Side-chain edits in a minibinder against a 2-oxoglutarate dehydrogenase E1-type protein

A phenylalanine on a target loop is the most distinctive residue of this site, which also holds a pair of helical tyrosines and several basic side chains. The target is a 2-oxoglutarate dehydrogenase E1 component/KDG C-terminal domain-containing protein from unclassified Gammaproteobacteria, possibly a single domain of it. All structures and outcomes here are model predictions, and none has been checked by experiment.

Target sequence: MTVIDEVDAIRKEAITRLLICSGKVYFDLLEARRLNKMTNVAIARLEQLFPFPVEDMKSVIDGYANLREVIWVQEEPKNQGSWYYMQSRGTMLGCLRDHHAFGYAGRFYSASPASGYIKLHLDQQKTLVTEALQMDRIEITRRPTAKKS

Starting binder, 89 residues: MEEILKGMSPKEQLRYVLKLVFEILKKAEKIVKKLSPEKKKILREKLIEIMMILAQMYAEFEMAGYVDDELEDMYDDIVEFFNKLMQEL

In silico complex, binder last:
């Protein structure tokens, strides 16, 4: 499978946010959603980045009739993971409908010196899971389809 | 290469790199069916590395305000082409 859709029993019509992730952060997200008993968030796991599974991803996304927000979640800093690759119509943007917001949850880029990053990293890990599930400080980047004028 | 880029505006630099990457992908497409499985794996890994570098550069230029609609279209076309090529690798 290139995309693994939600594994828990959920009401698909209740889902307004879909988290897409790759790697170990998936288990952190799943655990936190279960502990908080959230009913509006689905979590899908991307198993294959290359080639990007556009049709399988569309099928997963289209299965959520009331979906408003798709969030890419990664453990890497914003500029070191796949986030920027996801921002193309050949990848994640090509899988979204016009009414979907597309956003990011993960470690944000820091211009600060490296000192103290260990403490910042631990805080960011806890923060990224909370933000991905609850949308408190999610960066939303929605690309208009009409920008090609 | 580096001297050429230093003489260009940011938009010219991005356009140059986009064209270069597209030519690399087109050359790869012409030979992919003739490659052994071992050589396909090597080519696959190198093209992924190139595309991740391009995605990083593109994002930095976009955040700095240097990406217009033409450059965005070029980048998206390259990513679509790359994705189709990866199906053969």
């Amino acid at each position: 499978m290139t995309v693994i859709d939600e594994v828990d029993a959920i009401r698909k019509e209740a889902i307004t946010r879909l988290l897409i992730c790759s790697g170990k952060v998936y288990f952190d997200l799943l655990e936190a959603r279960r502990l908080n008993k959230m009913t509006n968030v689905a979590i899908a796991r991307l198993e294959q980045l290359f080639p990007f599974p556009v049709e399988d991803m569309k099928s997963v996304i289209d299965g959520y009739a009331n979906l408003r927000e798709v969030i890419w979640v990664q453990e890497e800093p914003k500029n070191q993971g796949s986030w920027y690759y996801m921002q193309s119509r050949g990848t994640m943007l090509g899988c979204l409908r016009d009414h979907h917001a597309f956003g990011y949850a993960g470690r944000f880029y820091s211009a600060s010196p490296a000192s103290g990053y260990i403490k910042l990293h631990l805080d960011q890990q806890k923060t990224l899971v909370t933000e991905a599930l609850q949308m408190d400080r999610i960066e939303i980047t929605r690309r208009p389809t009409a920008k090609k004028s | 290469m580096e001297e050429i880029l230093k003489g260009m505006s940011p938009k010219e630099q991005l356009r140059y790199v986009l064209k270069l990457v597209f030519e690399i992908l087109k050359k790869a497409e012409k030979i992919v069916k003739k490659l052994s499985p071992e050589k396909k794996k090597i080519l696959r890994e190198k093209l992924i590395e190139i595309m991740m570098i391009l995605a990083q550069m593109y994002a930095e230029f976009e955040m700095a305000g240097y990406v217009d609609d033409e450059l965005e279209d070029m980048y998206d076309d390259i990513v679509e082409f790359f994705n189709k090529l990866m199906q053969e690798l």

The binder's second helix faces target F50, Y84 and Y85, while its third runs from target R89 and S88 toward F50, P51 and F52. Each candidate is built on the current lead, initially the starting design, and compared with it. All edits are in the binder.

The first candidate combines I to F at position 48 with D to S at position 76. I48, in the second helix, packs against target F50. D76, in the third, hydrogen-bonds to target S88 and forms a salt bridge with R89. The variant is dropped, with much weaker predicted binding and no reliable placement on the target. Crowding at F50 or the lost charge could be responsible.

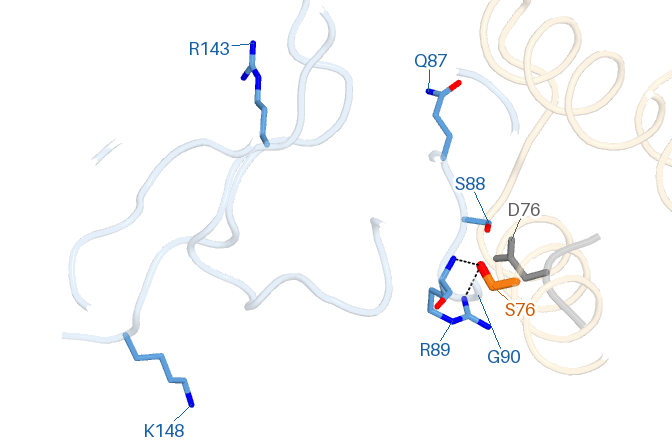
D to S at position 76 near target S88 and R89, with the old side chain gray, the new one orange and target residues blue. Only one of the repeated predictions is pictured each time, with dashes for its possible hydrogen bonds; the discussion ignores those that don't recur across predictions.

Next comes D to W at position 69, where the third-helix aspartate only grazes target K147. The edit makes essentially no difference to predicted binding, and the lead stays. The tryptophan finds no lasting partner, so its large ring appears to go unused.

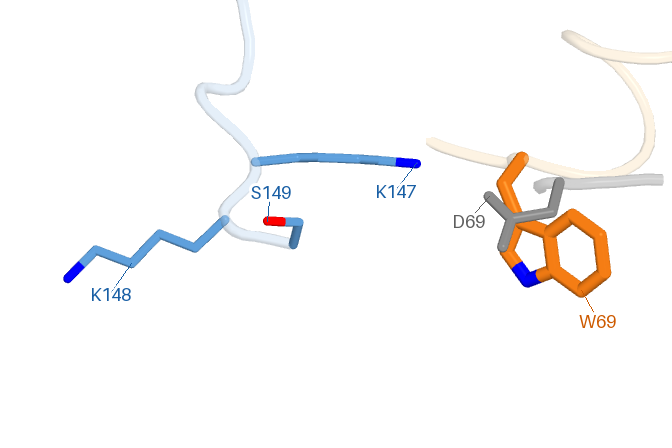
D to W at position 69, with target K147, K148 and S149.

D to A at position 76 removes the carboxylate that engages target S88 and R89. One would expect this variant to bind more weakly than the current lead, and it is set aside. Its pose is uncertain. This single edit shows that the aspartate matters, probably because a methyl group can neither accept a hydrogen bond nor pair with arginine.

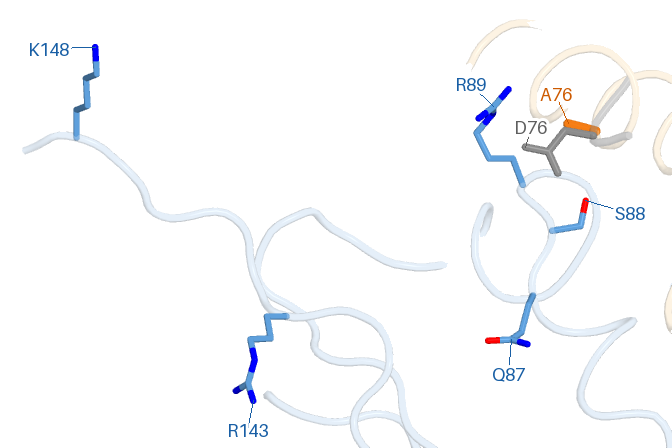
D to A at position 76, with target S88 and R89.

D to E at position 69 lengthens the acid at the fringe of target K147. The variant is a keeper, predicted to bind better, and becomes the current lead. E69 holds no persistent contact, so the interface does not explain the gain. Glutamate's greater preference for helices is one possible cause.

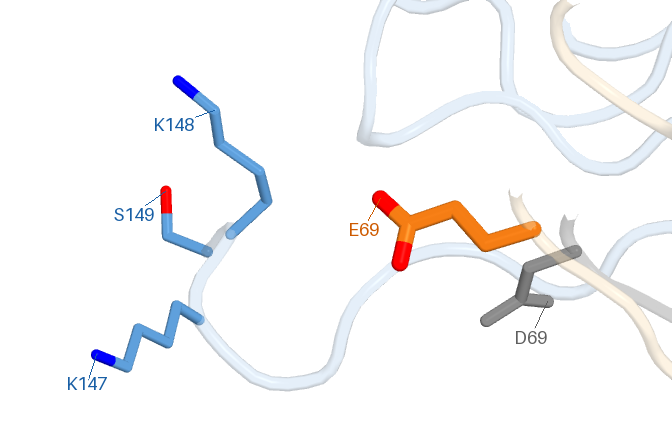
D to E at position 69, with target K147, K148 and S149.

N to K at position 83 alters a third-helix residue that rests on target P51 and F52 and hydrogen-bonds to Y85 and the backbones of F52 and G90. The edit makes predicted binding far worse and is discarded. No dependable pose emerges. A compact amide both donates and accepts hydrogen bonds, whereas lysine is longer, charged and only a donor, which likely suits this niche poorly.

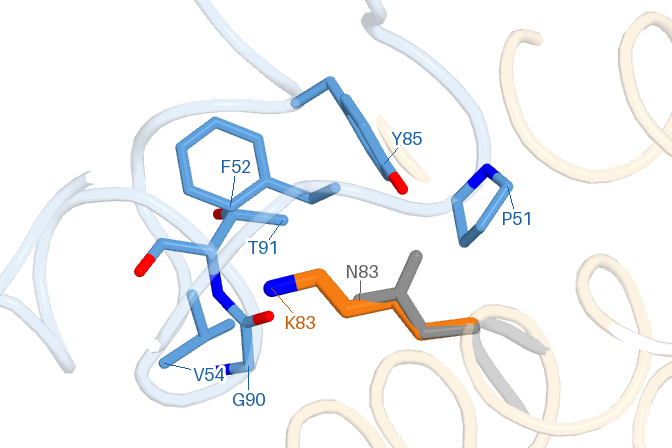
N to K at position 83, overlaid on the earlier design's pose, with target P51, F52, Y85 and G90.

M to V at position 52 shortens a second-helix side chain that lies against target F50 and Y85. The variant would be expected to bind much more weakly, so the lead is unchanged. The model cannot place it with confidence. Valine is still hydrophobic, but probably lacks the reach and flexibility to fit against both rings.

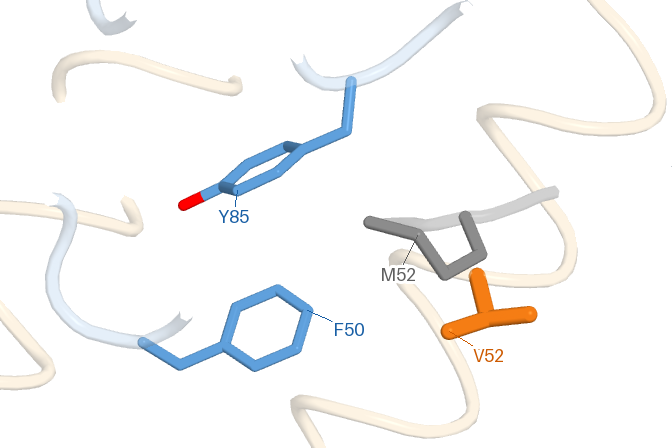
M to V at position 52, with target F50 and Y85.

Another candidate pairs M to Q at position 63 with N to F at position 83. M63, in the second helix, brushes target Y84, and N83 bonds to Y85 and the loop backbone. This variant is dropped, as its predicted binding is far poorer and its pose unresolved. Phenylalanine cannot reproduce the amide's hydrogen bonds, a plausible cause, although the edits are not separated.

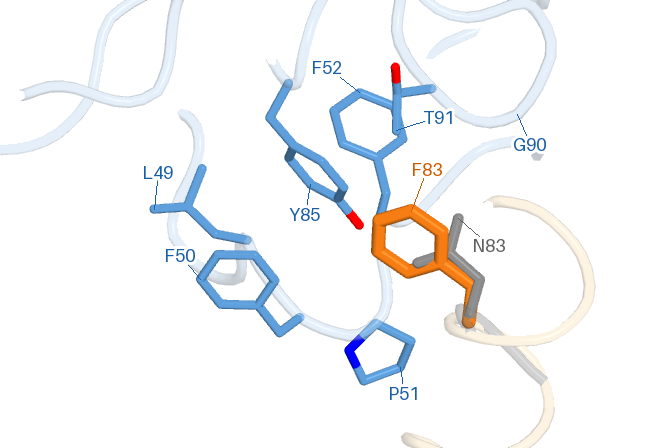
N to F at position 83, overlaid on the earlier design's pose, with target P51, F52 and Y85.

D to V at position 76 is tested with V to H at position 79. D76 engages target S88 and R89, and V79, a turn further along, packs against S88 and G90. Together the edits sharply weaken predicted binding and are rejected. No trustworthy pose results. The missing acid fits the alanine result, and a bulkier, polar histidine may also crowd the loop.

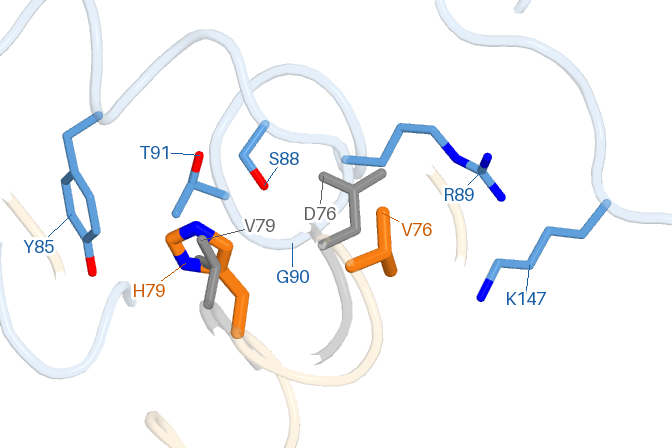
D to V at position 76 and V to H at position 79, with target S88, R89 and G90.

R to M at position 44 accompanies N to S at position 83. R44, in the second helix, lies against target F50 and bonds to its backbone, while N83 bonds to Y85, F52 and G90. One would expect far weaker binding, and the lead stands. The variant has no settled pose. Methionine lacks arginine's donors and serine may be too short, so either edit could loosen the hold on this loop.

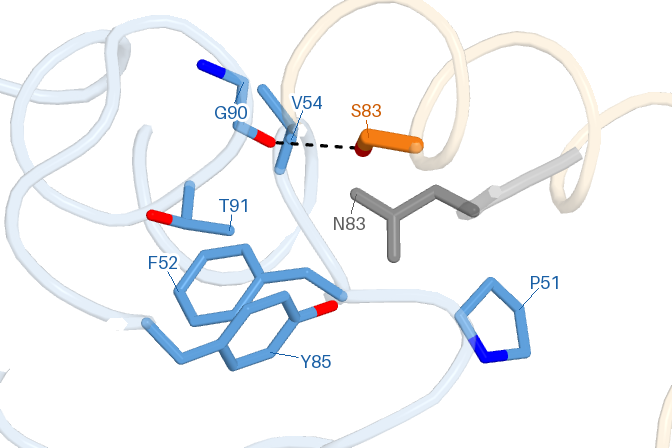
N to S at position 83, with target P51, F52, Y85 and G90.

A to G at position 59 and M to E at position 63 both face target Y84, which A59 packs against and M63 touches lightly. The variant is kept as the current lead, with better predicted binding. The pose shifts, and G59 now only skims Y84. E63 packs against that tyrosine, hydrogen-bonds to it and forms a salt bridge with target K78, despite the nearby negative charge of target E139. Binder E60 also reaches Y84, and binder E80 pairs with target R89. The new polar contacts may drive the gain, but room freed by glycine could contribute.

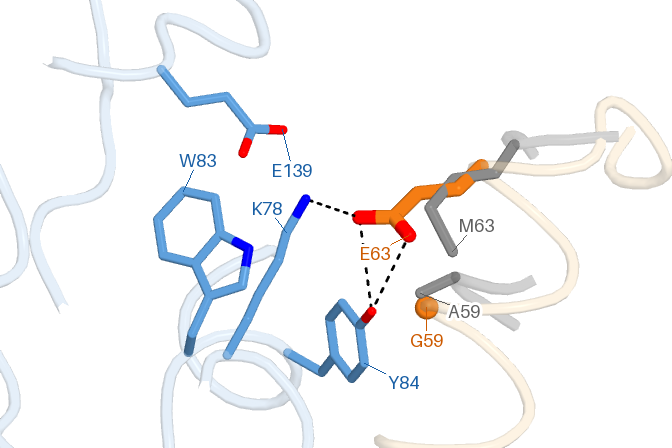
M to E at position 63 and A to G at position 59, with target K78, Y84 and E139.

M to L at position 51 is combined with E to M at position 72. M51, in the second helix, has no regular partner, and E72, in the third, forms a salt bridge with target R142. The edits improve predicted binding and are carried forward. In another shifted pose, L51 packs against target Y85 and M72 against R143. Binder Y75 gains a bond to the target Y84 backbone and D76 pairs with target R143, while binder Q56 and E60 leave Y84. Added nonpolar packing plausibly outweighs the lost contacts, though neither edit can be credited alone.

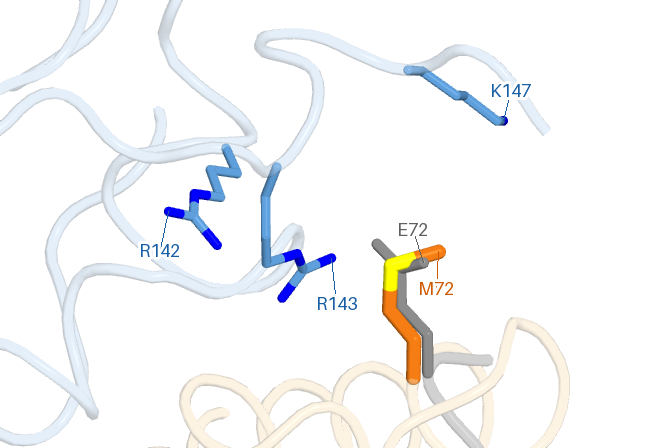
E to M at position 72, with target R142, R143 and K147.

K to E at position 39 comes with E to D at position 62, both in the second helix. K39 makes no sustained contact, and E62 grazes target R143. The variant would be expected to bind about as tightly as the current lead, which is retained. Neither new residue engages the target steadily, consistent with peripheral positions in this pose.

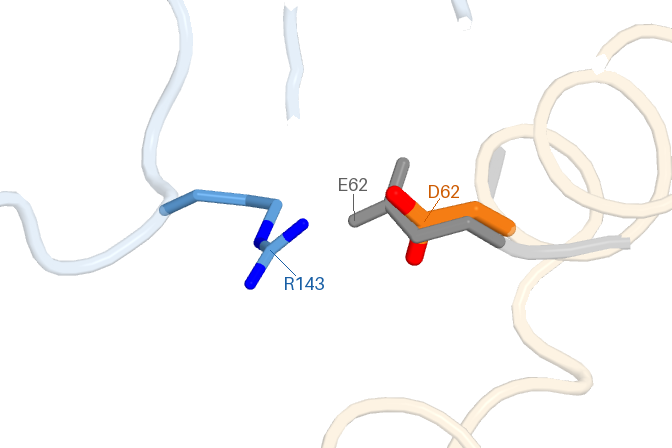
E to D at position 62, with target R143.

Y to F at position 75 is joined by D to Q at position 76. Y75 bonds to the target Y84 backbone, and D76 bonds to S88 and pairs with R89 and R143. The variant is dropped, with a large predicted loss of binding. F75 packs against Y84 without the hydrogen bond. Q76 bonds to target Q87, S88 and R89 but forms no salt bridge, and binder M72 loses its packing on R143. Neutral hydrogen bonds seem a poor substitute for charge, although the missing hydroxyl may share the blame.

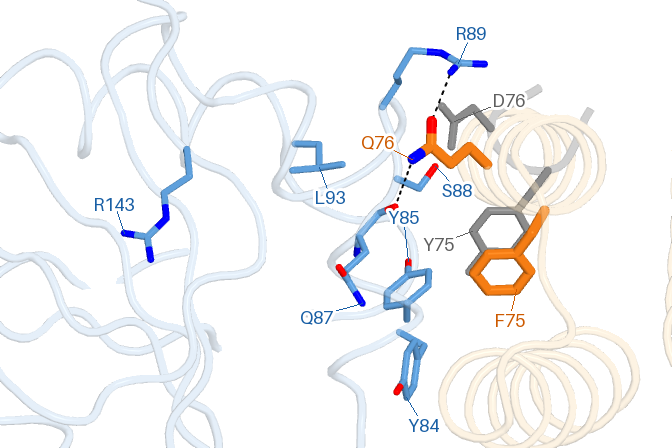
D to Q at position 76 and Y to F at position 75, with target Y84, S88, R89 and R143.

E to D at position 62 is then tested alone, shortening the acid that brushes target R143. The edit leaves predicted binding about the same and is not adopted. D62 only skirts target R142 and R143. Binder D73 loses its salt bridge with target R89 and binder E80 its packing on G90, apparently at little cost.

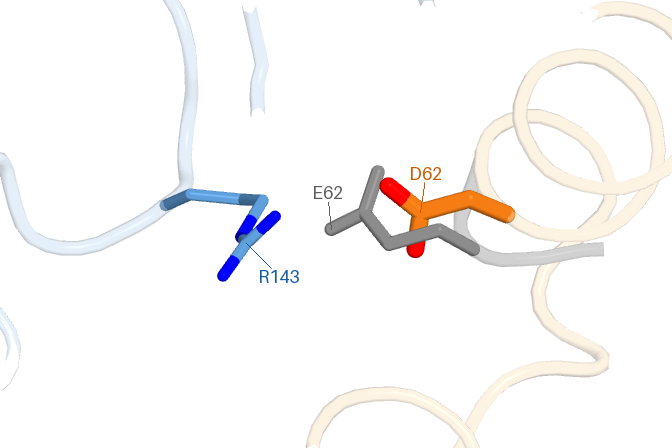
E to D at position 62 as a single edit, with target R143.

M to N at position 52 is paired with N to Q at position 83. M52 lies against target F50 and Y85, and N83 contacts P51, F52 and Y85. One would expect weaker binding, so the lead holds. Q83 preserves the asparagine's packing and hydrogen bonds, whereas N52 scarcely reaches F50 and loses Y85. As with valine, a shorter residue at position 52 is the likelier cause, though glutamine is not shown to be harmless.

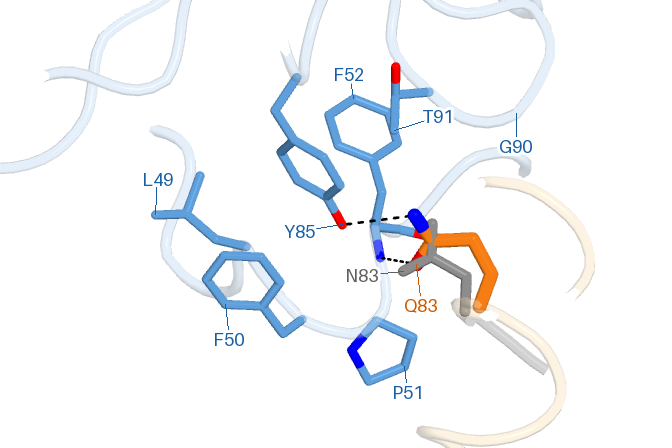
N to Q at position 83, with target P51, F52 and Y85.

I to K at position 53 is made with M to Y at position 72. I53, in the second helix, has no stable target contact, and M72 rests on target R143. The variant is a keeper, with stronger predicted binding, and takes the lead. K53 also lacks a partner, while Y72 keeps the R143 packing and adds a hydrogen bond to the target Q87 backbone. Binder Y58 and E62 settle against target Y84 as binder A55 leaves it. A ring suited to arginine and tipped with a hydroxyl offers a likely explanation, but an indirect contribution from K53 remains possible.

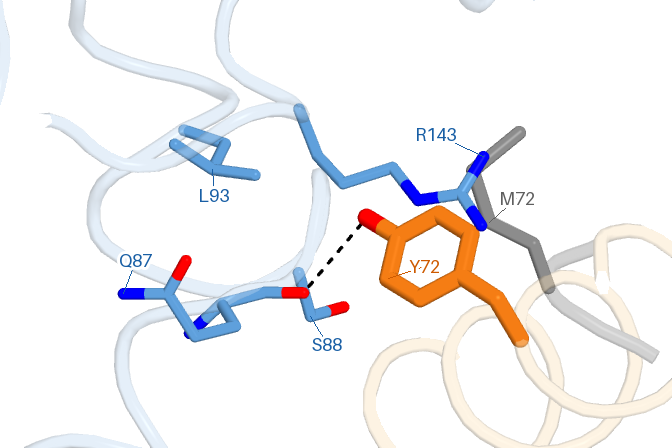
M to Y at position 72, with target Q87 and R143.

Y to S at position 58 is combined with M to K at position 86. Y58, in the second helix, packs against target Y84, and M86, in the third, against F50 and P51. The edits make predicted binding much worse and are discarded. S58 loses Y84 and only grazes target R143. K86 keeps its packing and even bonds to the F50 backbone. Lost aromatic packing, a charge on a hydrophobic patch, or both could account for the decline.

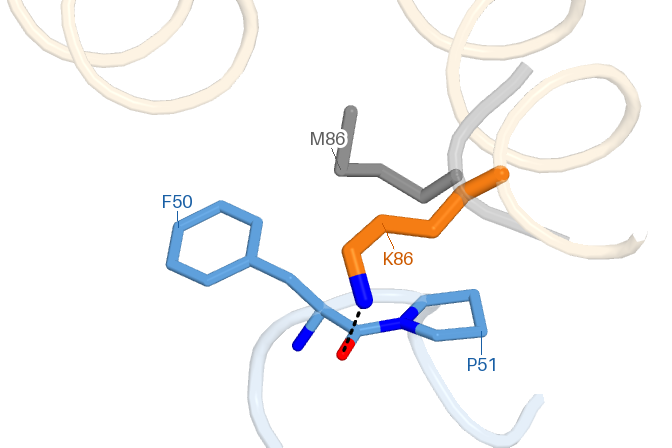
M to K at position 86, with target F50 and P51.

E to V at position 63 accompanies D to E at position 73. E63 packs against and hydrogen-bonds to target Y84, and D73, in the third helix, forms a salt bridge with target K147. The variant would be expected to bind more weakly and is not kept. V63 makes only glancing contact with Y84, and E73 touches K147 without the salt bridge. Binder E62 picks up a bond to Y84, but Y72 loses its bond to target Q87. The net loss of polar contacts may explain the result.

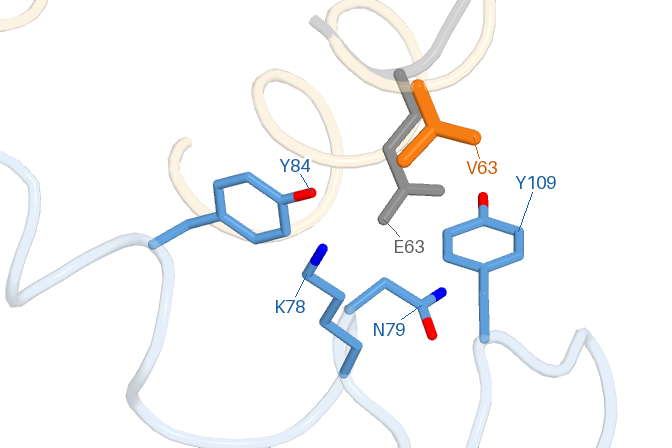
E to V at position 63, with target K78, N79 and Y84.

E to D at position 63 is tested with Y to E at position 75. E63 bonds to and packs against target Y84, and Y75 bonds to that residue's backbone. The variant is dropped, with far weaker predicted binding. D63 keeps the hydrogen bond and pairs with target K78, but loses the packing and sits near target E139. E75 trades the backbone bond for a salt bridge with target R143. Binder Y58 and E62 move from Y84 to R143, and Y72 releases target Q87. New salt bridges apparently cannot compensate for a loosened fit around Y84.

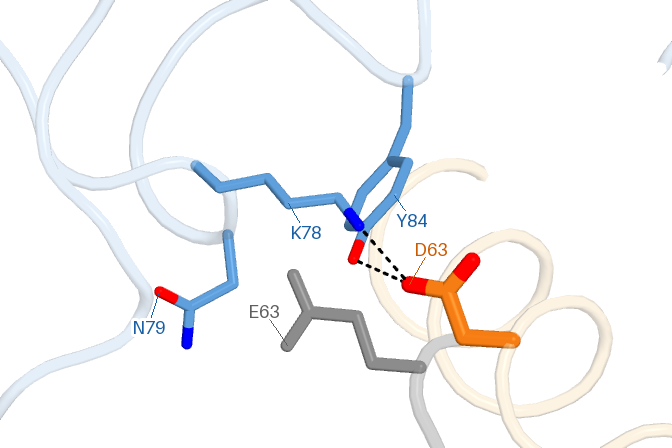
E to D at position 63, with target K78, N79 and Y84.

The best design overall is the candidate that introduced K53 and Y72, and it also carries L51, G59, E63 and E69. It is predicted to bind far better than the starting design, with a confidently modelled interface.

Final binder: MEEILKGMSPKEQLRYVLKLVFEILKKAEKIVKKLSPEKKKILREKLIEILMKLAQMYGEFEEAGYVDEELYDMYDDIVEFFNKLMQEL

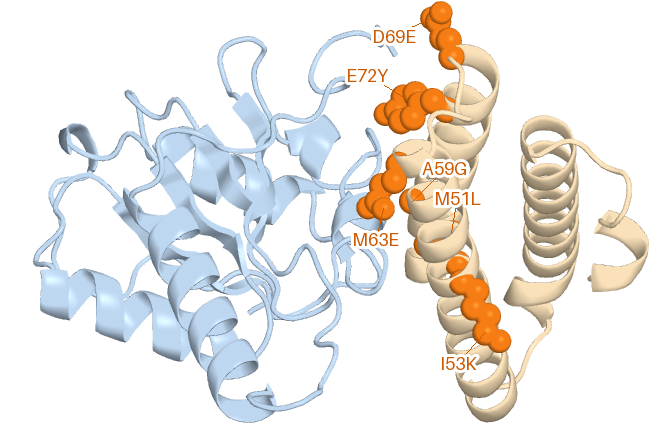
The final complex, with the target pale blue, the binder pale orange and side chains that differ from the start as orange spheres.

The predictions favor a binder that covers target F50 and Y85 with nonpolar side chains, here I48, L51, M52, V79, F82 and M86, with R44 bonding to the F50 backbone. Position 52 prefers the reach of methionine. Position 76 needs an acid for target S88 and R89, and position 83 a small amide for Y85 and the F52 backbone. These three positions have support from single edits.

Evidence from paired edits favors surrounding target Y84 with tyrosines at binder positions 58 and 75 and glutamate at 63, and placing tyrosine at 72 against target R143 and Q87. Glutamate at 69 is favored for reasons the contacts do not reveal. The models disfavor neutralizing D76, shortening M52, replacing the amide at 83, and trading the close fit around target Y84 for extra salt bridges.